# Fitting a nanobody to the histidine utilization repressor

This site on the histidine utilization repressor posed a mixed chemical problem. Its strands displayed valine, leucine and phenylalanine, while its loops carried acidic and polar groups. A nanobody had to cover the greasy surface without stranding those groups away from water.

Target sequence: MWTVTSVAIDESDVASLYRARGHESAPAYQRVKNLIAEQIVSGRWPEGDQLPSENQLVNSLGLSRMTVNRALRELSADGLVVRLMGVGTFVAERKVSSALFEVRNIADEVTHRGHRHRSEVDFLRAEPAEAIIAHQLGVPEGSPVFHSRVVHFEDDLAIQVEDRHVSPEIAPEYLDQDFTAQTPNNYLMSVAPLGRGEHVVESVLATADECRLLGIGEAEPCLLIHRRTWSEGRLVSTARLVHPGSRYRLEGTFETQ

Starting nanobody: QVQLVESGGGLVQAGDSLRLSCAASGRLSGLLVMGWFRQAPGKERERVASITLRSGATDYADSVKGRFTISRDNAKRTLYLQMNTLKPEDTAVYYCAAFSWSARAYWGQGTQVTVSS

The two are predicted to dock like this:
């Protein structure tokens, strides 16, 4: 038998956390905001838990109602709490968007995290399509396709091997591009705007070549994203995107209606 | 999308008890908190008690602490308010309410509670 533990967030605990931040130079409302945000983001205060009332916070923290109200308003605007008029303030439901439904540029992912992206091109060539690639691109076996293999780095750590086959009809100048200066994804979006994307996500062990390119052992679990893209109803590319599990995660946020 | 129907109100004497029920139907999965509110004539509607749906944590207005108990029966999809030691000041229309994670509010029609001295 398991029991639901009914635990309210105690204003005395909040007061203790606030006093621990008394050395900070930030304004009082910011210190209140930061302590609450820290507890929520760390998971110490779970989704749906009720915060102390404004009155309880005013009294326990020794702060003005305007200061406490500002902190709660900003936390609500940031999506960390839900304020229910006449009821109280609650830890918000974590929004989840699924990266499965987005075709993202790995360089943008890295720079969004505040880190430096770079890439190295292993090869870039034309070749006849083998049976699997031909099927995935919807062309006859043996059809010419463009094939690139690019390693993407975050702060000089390899995070993805991108093994991509591209339709020459859609992107005839693909082989002329410098994929150390822009990603294949960025280029393809400029010549063949995304109309449809498909992701299949799997747990894999990397191939020997991929292990070498990533600088990982053969037993390291990897996250594989197999991506196909279409532009205006036509297949543009099929890609094998391999990520060391220790260096990458696929995360997303979604809302339930 | 969520429908709430209260029952159990009535006329009672000071010191008596009543139990209010709120039958909930529709799509309940997106709800964060449910509660009881009341509105006396000429006054603003006020929270009486609330219960968070994930943790079961309860919260009460000071005026009813120790006298009122909020509870729910998930199998019956019913929210309850047990009101003990009723006072004339408890006279009001009592509303069941539910609130979603996106702060959307759902209200019942209300049930009258009258406590005579």
């Amino acid at each position: 038998m398991w029991t639901v533990t009914s635990v309210a967030i105690d204003e005395s605990d909040v007061a203790s956390l606030y006093r621990a931040r008394g050395h900070e130079s930030a304004p009082a409302y910011q210190r209140v905001k930061n302590l609450i945000a820290e507890q929520i983001v760390s998971g110490r205060w779970p989704e749906g838990d009720q915060l102390p009332s404004e009155n309880q916070l005013v009294n326990s923290l020794g702060l003005s109602r305007m200061t406490v109200n500002r902190a709660l308003r900003e936390l609500s605007a940031d999506g960390l709490v839900v304020r229910l008029m006449g009821v109280g303030t609650f830890v918000a439901e974590r929004k989840v968007s699924s990266a499965l439904f987005e075709v993202r540029n790995i360089a943008d992912e890295v720079t969004h995290r505040g880190h430096r992206h770079r890439s190295e091109v292993d090869f870039l060539r034309a070749e006849p399509a083998e049976a699997i690639i031909a099927h995935q691109l919807g062309v006859p076996e043996g059809s010419p396709v463009f094939h690139s293999r690019v390693v993407h780095f975050e702060d000089d750590l390899a995070i993805q091997v991108e093994d991509r086959h591209v339709s020459p009809e859609i992107a005839p100048e693909y082989l002329d591009q410098d994929f150390t200066a822009q990603t294949p994804n960025n280029y393809l979006m400029s010549v063949a705007p995304l109309g449809r994307g498909e992701h299949v996500v799997e747990s894999v062990l990397a191939t020997a070549d991929e292990c070498r390119l990533l600088g990982i052992g053969e037993a390291e679990p990897c996250l594989l994203i197999h991506r196909r893209t279409w532009s205006e109803g036509r297949l543009v590319s099929t890609a094998r995107l391999v990520h060391p599990g220790s260096r990458y995660r696929l995360e997303g946020t979604f809302e339930t209606q | 999308q969520v429908q709430l129907v209260e029952s159990g109100g009535g006329l009672v004497q000071a010191g008596d008890s009543l139990r209010l029920s709120c039958a909930a139907s529709g799509r309940l999965s997106g709800l964060l908190v449910m509660g009881w509110f009341r509105q006396a004539p000429g006054k603003e509607r006020e929270r009486v008690a609330s219960i968070t749906l994930r943790s079961g944590a309860t919260d009460y207005a000071d005026s009813v602490k120790g006298r009122f108990t909020i509870s729910r029966d998930n199998a019956k999809r019913t929210l309850y308010l047990q009101m003990n030691t009723l006072k004339p000041e408890d006279t009001a229309v009592y509303y069941c309410a539910a609130f979603s994670w996106s702060a959307r509010a759902y209200w019942g029609q209300g049930t009258q509670v009258t406590v005579s001295s």

All structures and changes in binding described here came from computation, not measurement. Residues were numbered sequentially along each chain, not by an antibody scheme. Each design was built from and compared with the parent, the best sequence up to that point. Mutations always refer to the binder.

## Design 1

Leucine 53, in CDR2, was changed to methionine. The leucine had no steady contact with the target.

The predicted verdict was a gain, and this design became the parent. Met53 made no steady contact either. The pose shifted, but the contacts did not explain the improvement.

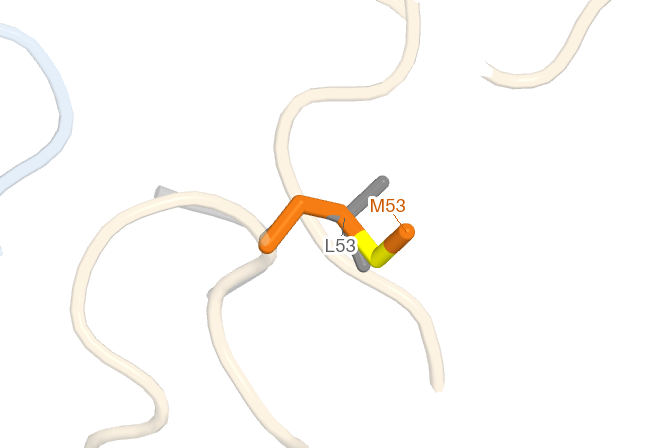
Leucine 53 to methionine, with the old side chain gray and the new one orange; target residues, blue in close-ups, are too distant to appear here. Dashes in these pictures mark polar contacts in a single prediction; only those that persist from model to model count as bonds in the text.

## Design 2

Valine 33, in CDR1, was changed to glutamine. The valine had rested against the target's Val87 and Phe90.

The modelled complex appeared far less stable than the parent's, and the mutation was dropped. No reliable pose emerged. A longer, polar side chain probably fitted poorly against these hydrophobic residues.

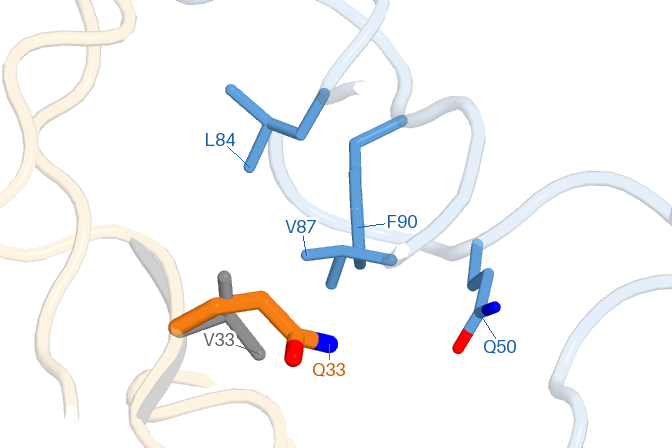
Valine 33 to glutamine, overlaid on the parent's pose, near the target's Gln50, Leu84, Val87 and Phe90.

## Design 3

This design combined leucine 32 to phenylalanine in CDR1 with arginine 54 to lysine, alanine 57 to glycine and aspartate 59 to alanine in CDR2. Leu32 had touched the target's Gly48, Val82 and Phe90, and Arg54 had formed salt bridges with its Glu47 and Glu93. Ala57 had met the target's Ser6, and Asp59 had hydrogen-bonded to its Gln50.

The result was predicted to be a far weaker binder, so the parent stayed. In a shifted pose, Phe32 traded the target's Gly48 for Leu84, Lys54 bridged only to Glu47, Gly57 grazed Ser6, and Ala59 met Trp2 instead of Gln50. Losing polar links may have outweighed new contacts elsewhere, though no mutation could be blamed individually.

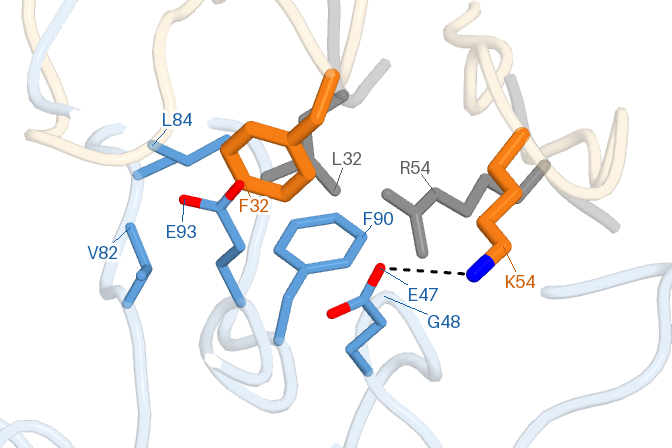
Leucine 32 to phenylalanine and arginine 54 to lysine, with the target's Glu47, Gly48, Val82, Leu84, Phe90 and Glu93.

## Design 4

The mutations were valine 33 to isoleucine, serine 55 to alanine in CDR2, and phenylalanine 99 to proline and alanine 103 to tryptophan in CDR3. Val33 had contacted the target's Val87 and Phe90, and Phe99 its Leu84 and Val87. Ser55 had only brushed the target's Asp49, and Ala103 its Val82 and Leu84.

This design fell far short of the parent in predicted binding and was discarded. It found no dependable pose. Proline may have distorted CDR3, or the larger side chains may have crowded the interface.

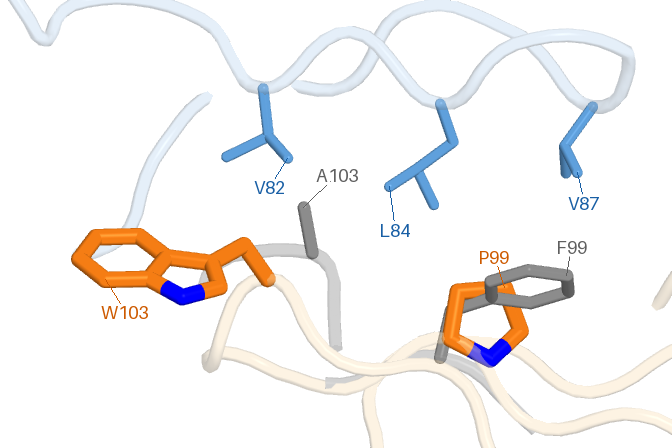
Alanine 103 to tryptophan and phenylalanine 99 to proline, overlaid on the parent's pose, with the target's Val82, Leu84 and Val87.

## Design 5

Serine 50, in CDR2, was changed to isoleucine. The serine had lacked any lasting target contact.

The computed verdict was a gain, making this the new parent. Ile50 lay against the target's Val87 and Phe90, while the binder's framework Arg47 gained a hydrogen bond to the Val87 backbone. The branched hydrocarbon probably covered greasy surface that the small, polar serine had left unused.

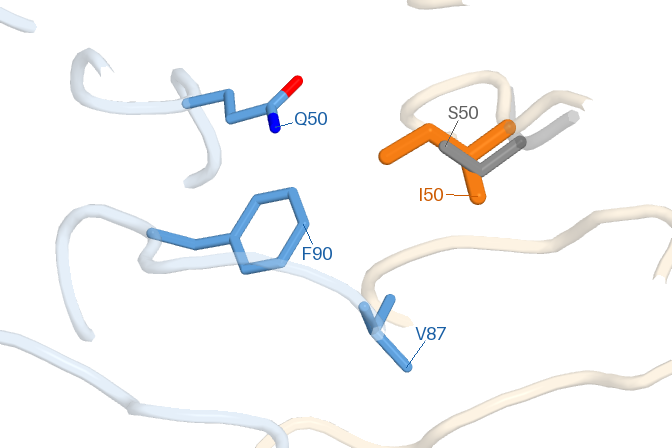
Serine 50 to isoleucine, beside the target's Gln50, Val87 and Phe90.

## Design 6

This design joined arginine 27 to lysine and glycine 30 to glutamate in CDR1, alanine 57 to histidine in CDR2, and serine 100 to threonine in CDR3. Only Ala57 had reached the target, lightly touching Ser6.

The complex was predicted to be more stable than the parent's, and all four mutations were carried forward. The pose shifted, and His57 lay along the target's Ser6, Val7 and Ala8, hydrogen-bonding to the Ser6 backbone. The binder's Ser55 also gained a hydrogen bond to the target's Asp49. The other three new residues made no steady contact. Histidine's longer reach was a plausible cause, but it was not tested alone.

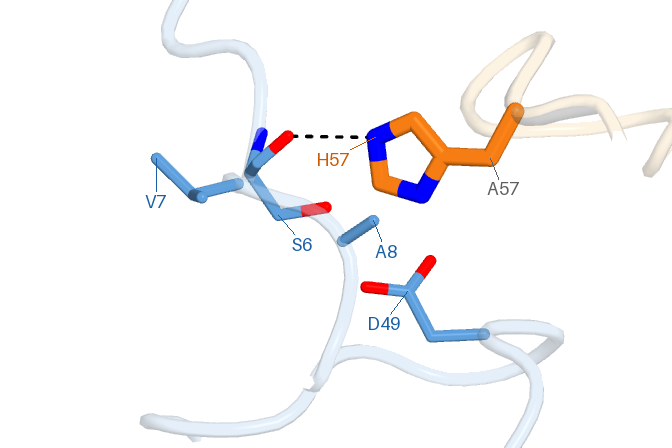
Alanine 57 to histidine, with the old binder overlaid on the new pose, near the target's Ser6, Val7, Ala8 and Asp49.

## Design 7

Phenylalanine 99 was changed to leucine. Its ring had covered the target's Leu84 and Val87.

The model suggested a weaker binder, so phenylalanine was retained. Leu99 reached the same two residues, but the pose moved and the binder's His57 lost its backbone hydrogen bond. A broad, flat ring may have seated the nanobody better than a smaller aliphatic group could.

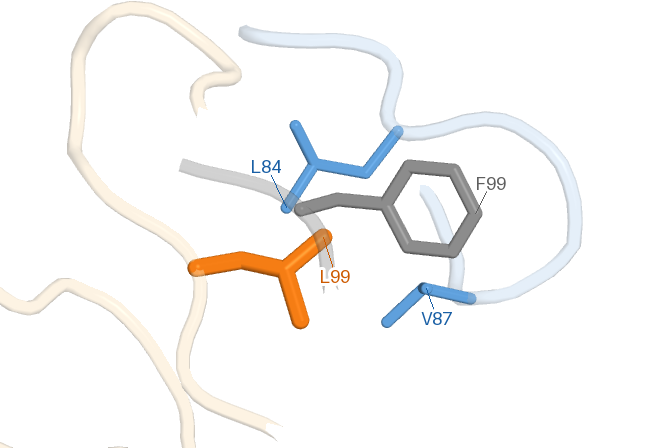
Phenylalanine 99 to leucine, against the target's Leu84 and Val87.

## Design 8

Tryptophan 101, in CDR3, was changed to glutamine. The indole had spanned the target's Glu47, Gly48, Ala92 and Glu93.

This variant greatly underperformed the parent in predicted binding and was set aside. Gln101 touched the target's Val82, Ala92 and Glu93 and hydrogen-bonded to the Glu93 backbone, but lost Glu47 and Gly48. As the pose shifted, the binder's Leu32 left Gly48 and its His57 left Ser6. A new hydrogen bond apparently could not replace a ring wide enough to bridge two loops.

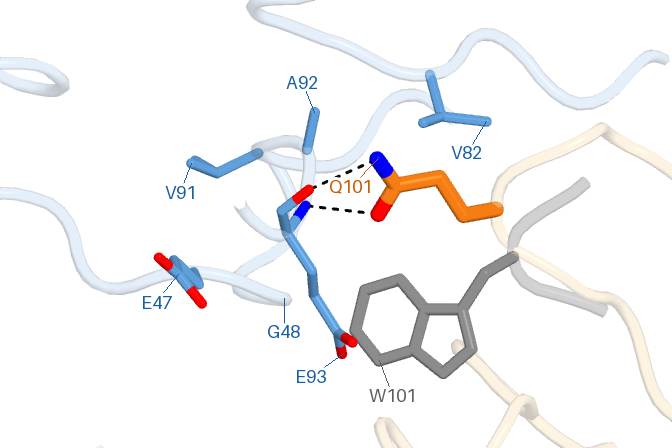
Tryptophan 101 to glutamine, among the target's Glu47, Gly48, Val82, Val91, Ala92 and Glu93.

## Design 9

Serine 55 was changed to arginine. The serine had hydrogen-bonded to the target's Ser6 and Asp49.

The predicted verdict was neutral, and the parent was kept. In an altered pose, Arg55 leaned on the target's Pro46 and Asp49 and formed a salt bridge with the latter. That charge pair probably just compensated for the serine's hydrogen bonds.

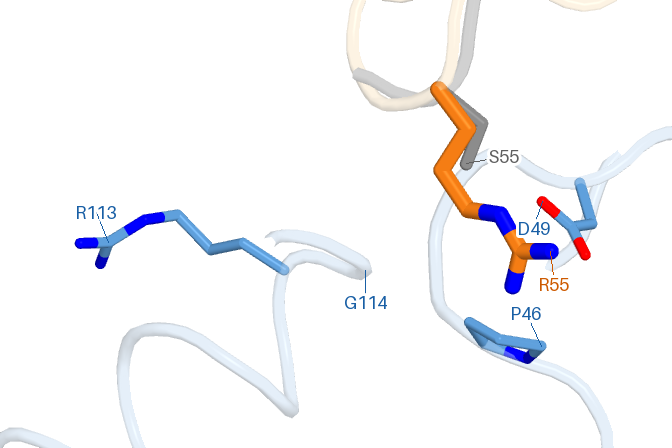
Serine 55 to arginine, with the old binder overlaid on the new pose, near the target's Pro46, Asp49, Arg113 and Gly114.

## Design 10

The mutations were lysine 27 to arginine, glutamate 30 to glycine, isoleucine 50 to serine and histidine 57 to serine. The first two positions had no steady target contact. Ile50 had covered the target's Val87 and Phe90, and His57 its Ser6 through Ala8.

The computed complex looked less stable than the parent's and was not pursued. The pose moved, Ser50 merely skimmed the target's Gln50, and Ser57 only grazed Ser6 through Ala8. The binder's Arg47 lost its hydrogen bond to the target's Val87. This mirrored design 5, suggesting that removing the isoleucine accounted for at least part of the loss.

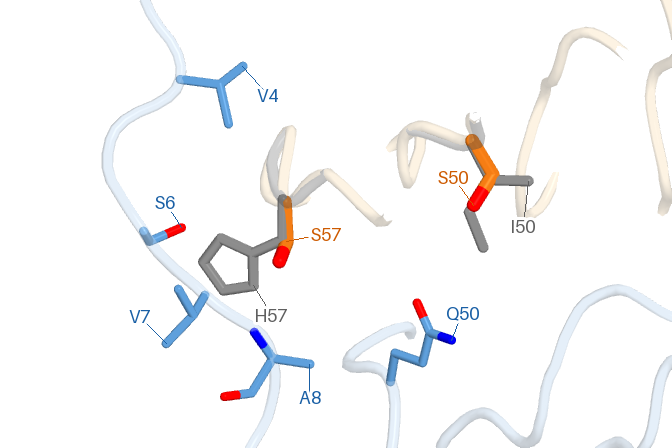
Histidine 57 and isoleucine 50 to serine, with the old binder overlaid on the new pose, near the target's Val4, Ser6, Val7, Ala8 and Gln50.

## Design 11

Threonine 52, in CDR2, was changed to asparagine. The threonine had sat against the target's Phe90.

Binding was predicted to be far weaker, and threonine stayed. Asn52 left Phe90 and hydrogen-bonded to the target's Gly48 backbone. The pose shifted: the binder's Val33 picked up the target's Leu84, but Leu32 lost Val82, and framework Phe37 and Arg47 lost their packing against Val87. Threonine's compact, methyl-bearing shape probably suited the aromatic surface better than an amide.

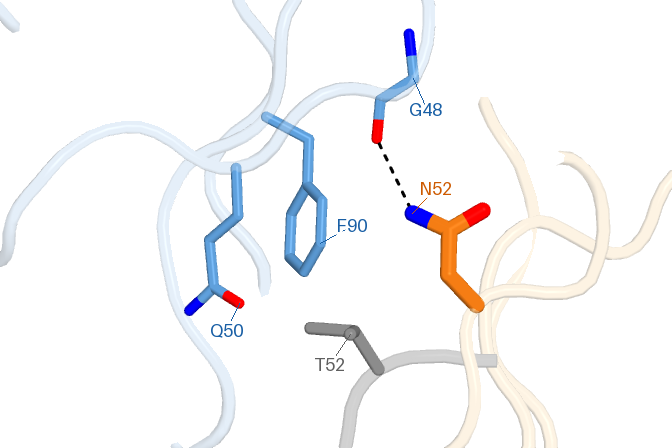
Threonine 52 to asparagine, with the target's Gly48, Gln50 and Phe90.

## Design 12

Histidine 57 was changed to asparagine. The histidine had run along the target's Ser6, Val7 and Ala8, with a hydrogen bond to the Ser6 backbone.

This design roughly matched the parent in predicted binding and did not replace it. Asn57 retained only the contact with Ala8. Histidine's hydrogen bond therefore seemed dispensable, and its loss was unlikely to explain designs 7 and 8 by itself.

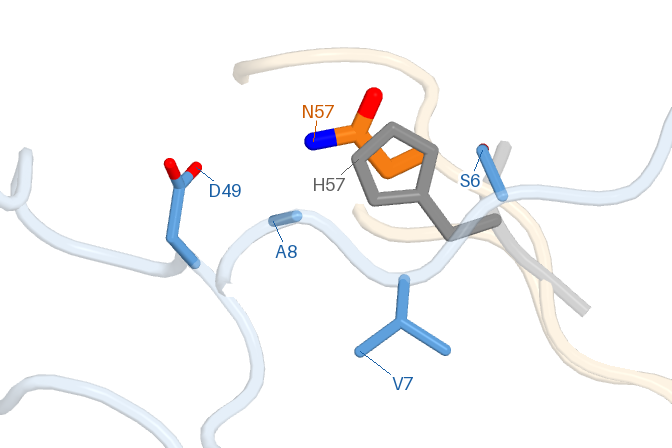
Histidine 57 to asparagine, near the target's Ser6, Val7, Ala8 and Asp49.

## Design 13

This design combined leucine 32 to methionine, serine 55 to glycine, phenylalanine 99 to histidine and alanine 103 to valine. On the target, Leu32 had touched Gly48, Val82 and Phe90, and Ser55 had bonded to Ser6 and Asp49. Phe99 had covered Leu84 and Val87, while Ala103 had brushed Val82 and Leu84.

The computed verdict was a large loss, leaving the parent unchanged. In a displaced pose, Met32 swapped the target's Gly48 for Leu84, Gly55 held no steady contact, and His99 and Val103 met only Leu84. Poorer coverage of Val87 and the missing hydrogen bonds may both have contributed.

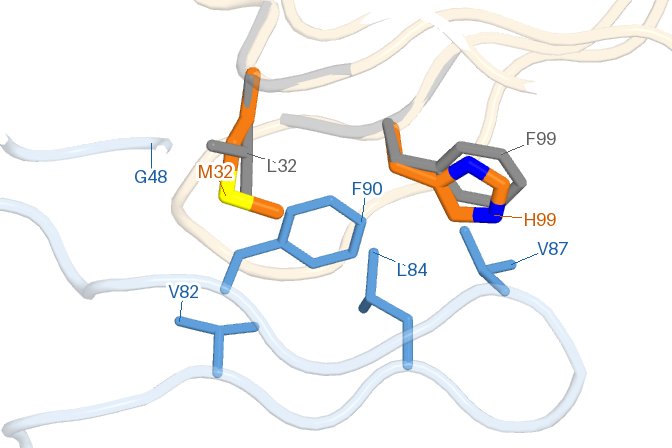
Leucine 32 to methionine and phenylalanine 99 to histidine, with the old binder overlaid on the new pose, near the target's Gly48, Val82, Leu84, Val87 and Phe90.

## Design 14

Phenylalanine 99, which lay over the target's Leu84 and Val87, was changed to tyrosine.

The modelled complex appeared about as stable as the parent's, so phenylalanine remained. Tyr99 kept both contacts. Together with the leucine result, this suggested that the six-membered aromatic ring mattered, while an added hydroxyl made little difference.

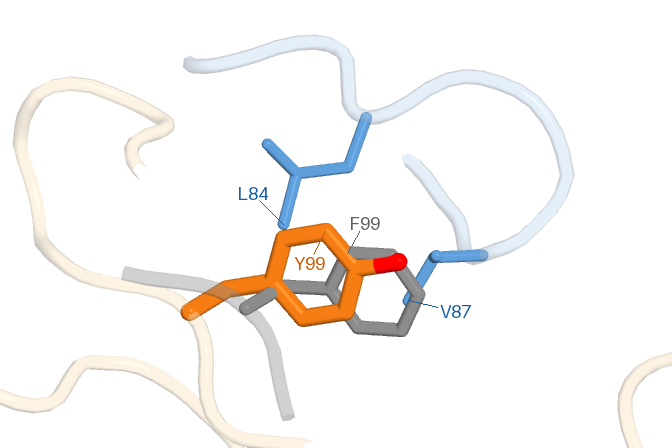
Phenylalanine 99 to tyrosine, against the target's Leu84 and Val87.

## Design 15

The mutations were valine 33 to isoleucine, serine 55 to asparagine, histidine 57 to leucine and phenylalanine 99 to aspartate. On the target, Val33 had touched Phe90, Ser55 had bonded to Ser6 and Asp49, His57 had lined Ser6 through Ala8, and Phe99 had covered Leu84 and Val87.

This variant was expected to bind far more weakly and was rejected. No convincing pose was found. A charged aspartate facing hydrophobic residues was one likely problem. Ile33, shared with design 4, was another suspect, but neither was isolated.

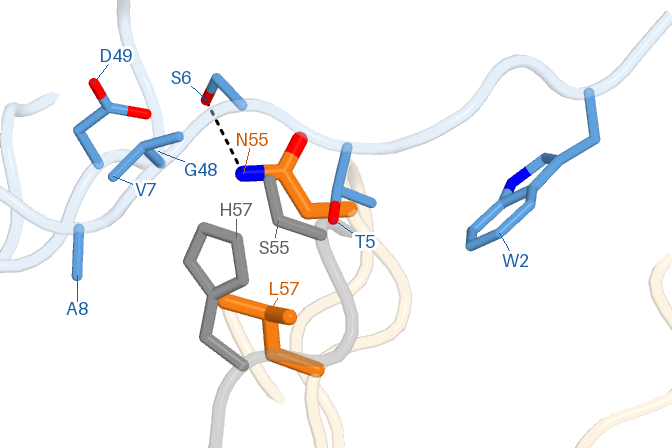
Histidine 57 to leucine and serine 55 to asparagine, near the target's Trp2, Thr5 through Ala8, Gly48 and Asp49.

## What the predictions favored

Design 6 was the best overall, with far better predicted binding than the starting nanobody and a confidently modelled interface. It carried Lys27, Glu30, Ile50, Met53, His57 and Thr100.

Final nanobody: QVQLVESGGGLVQAGDSLRLSCAASGKLSELLVMGWFRQAPGKERERVAIITMRSGHTDYADSVKGRFTISRDNAKRTLYLQMNTLKPEDTAVYYCAAFTWSARAYWGQGTQVTVSS

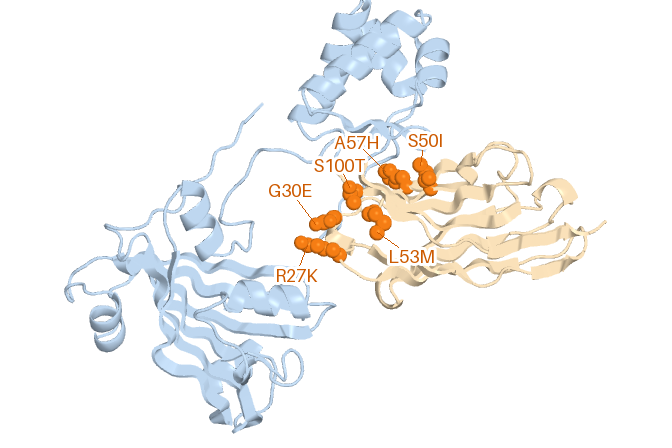
The whole final complex, with the target pale blue, the binder pale orange and the side chains that differ from the start as orange spheres.

The predictions favored close nonpolar coverage of the target's Val82, Leu84, Val87 and Phe90. The binder supplied it through Leu32, Val33, Phe37, Ile50 and Thr52, with phenylalanine or tyrosine at position 99. Its Trp101 provided a wide ring between the target's two glutamate-bearing loops.

Around this core, the favored binder paired Arg54 with the target's Glu47 and Glu93, Asp59 with Gln50, and Arg47 with the Val87 backbone, although none of these links was tested alone. The binder's rim was more tolerant, accepting serine or arginine at 55 and histidine or asparagine at 57.

The predictions argued against shrinking the binder's rings at 99 and 101, or placing polar amides at 33, 52 and 101. At this site, a new hydrogen bond did not appear to repay the loss of well-fitted packing in the core.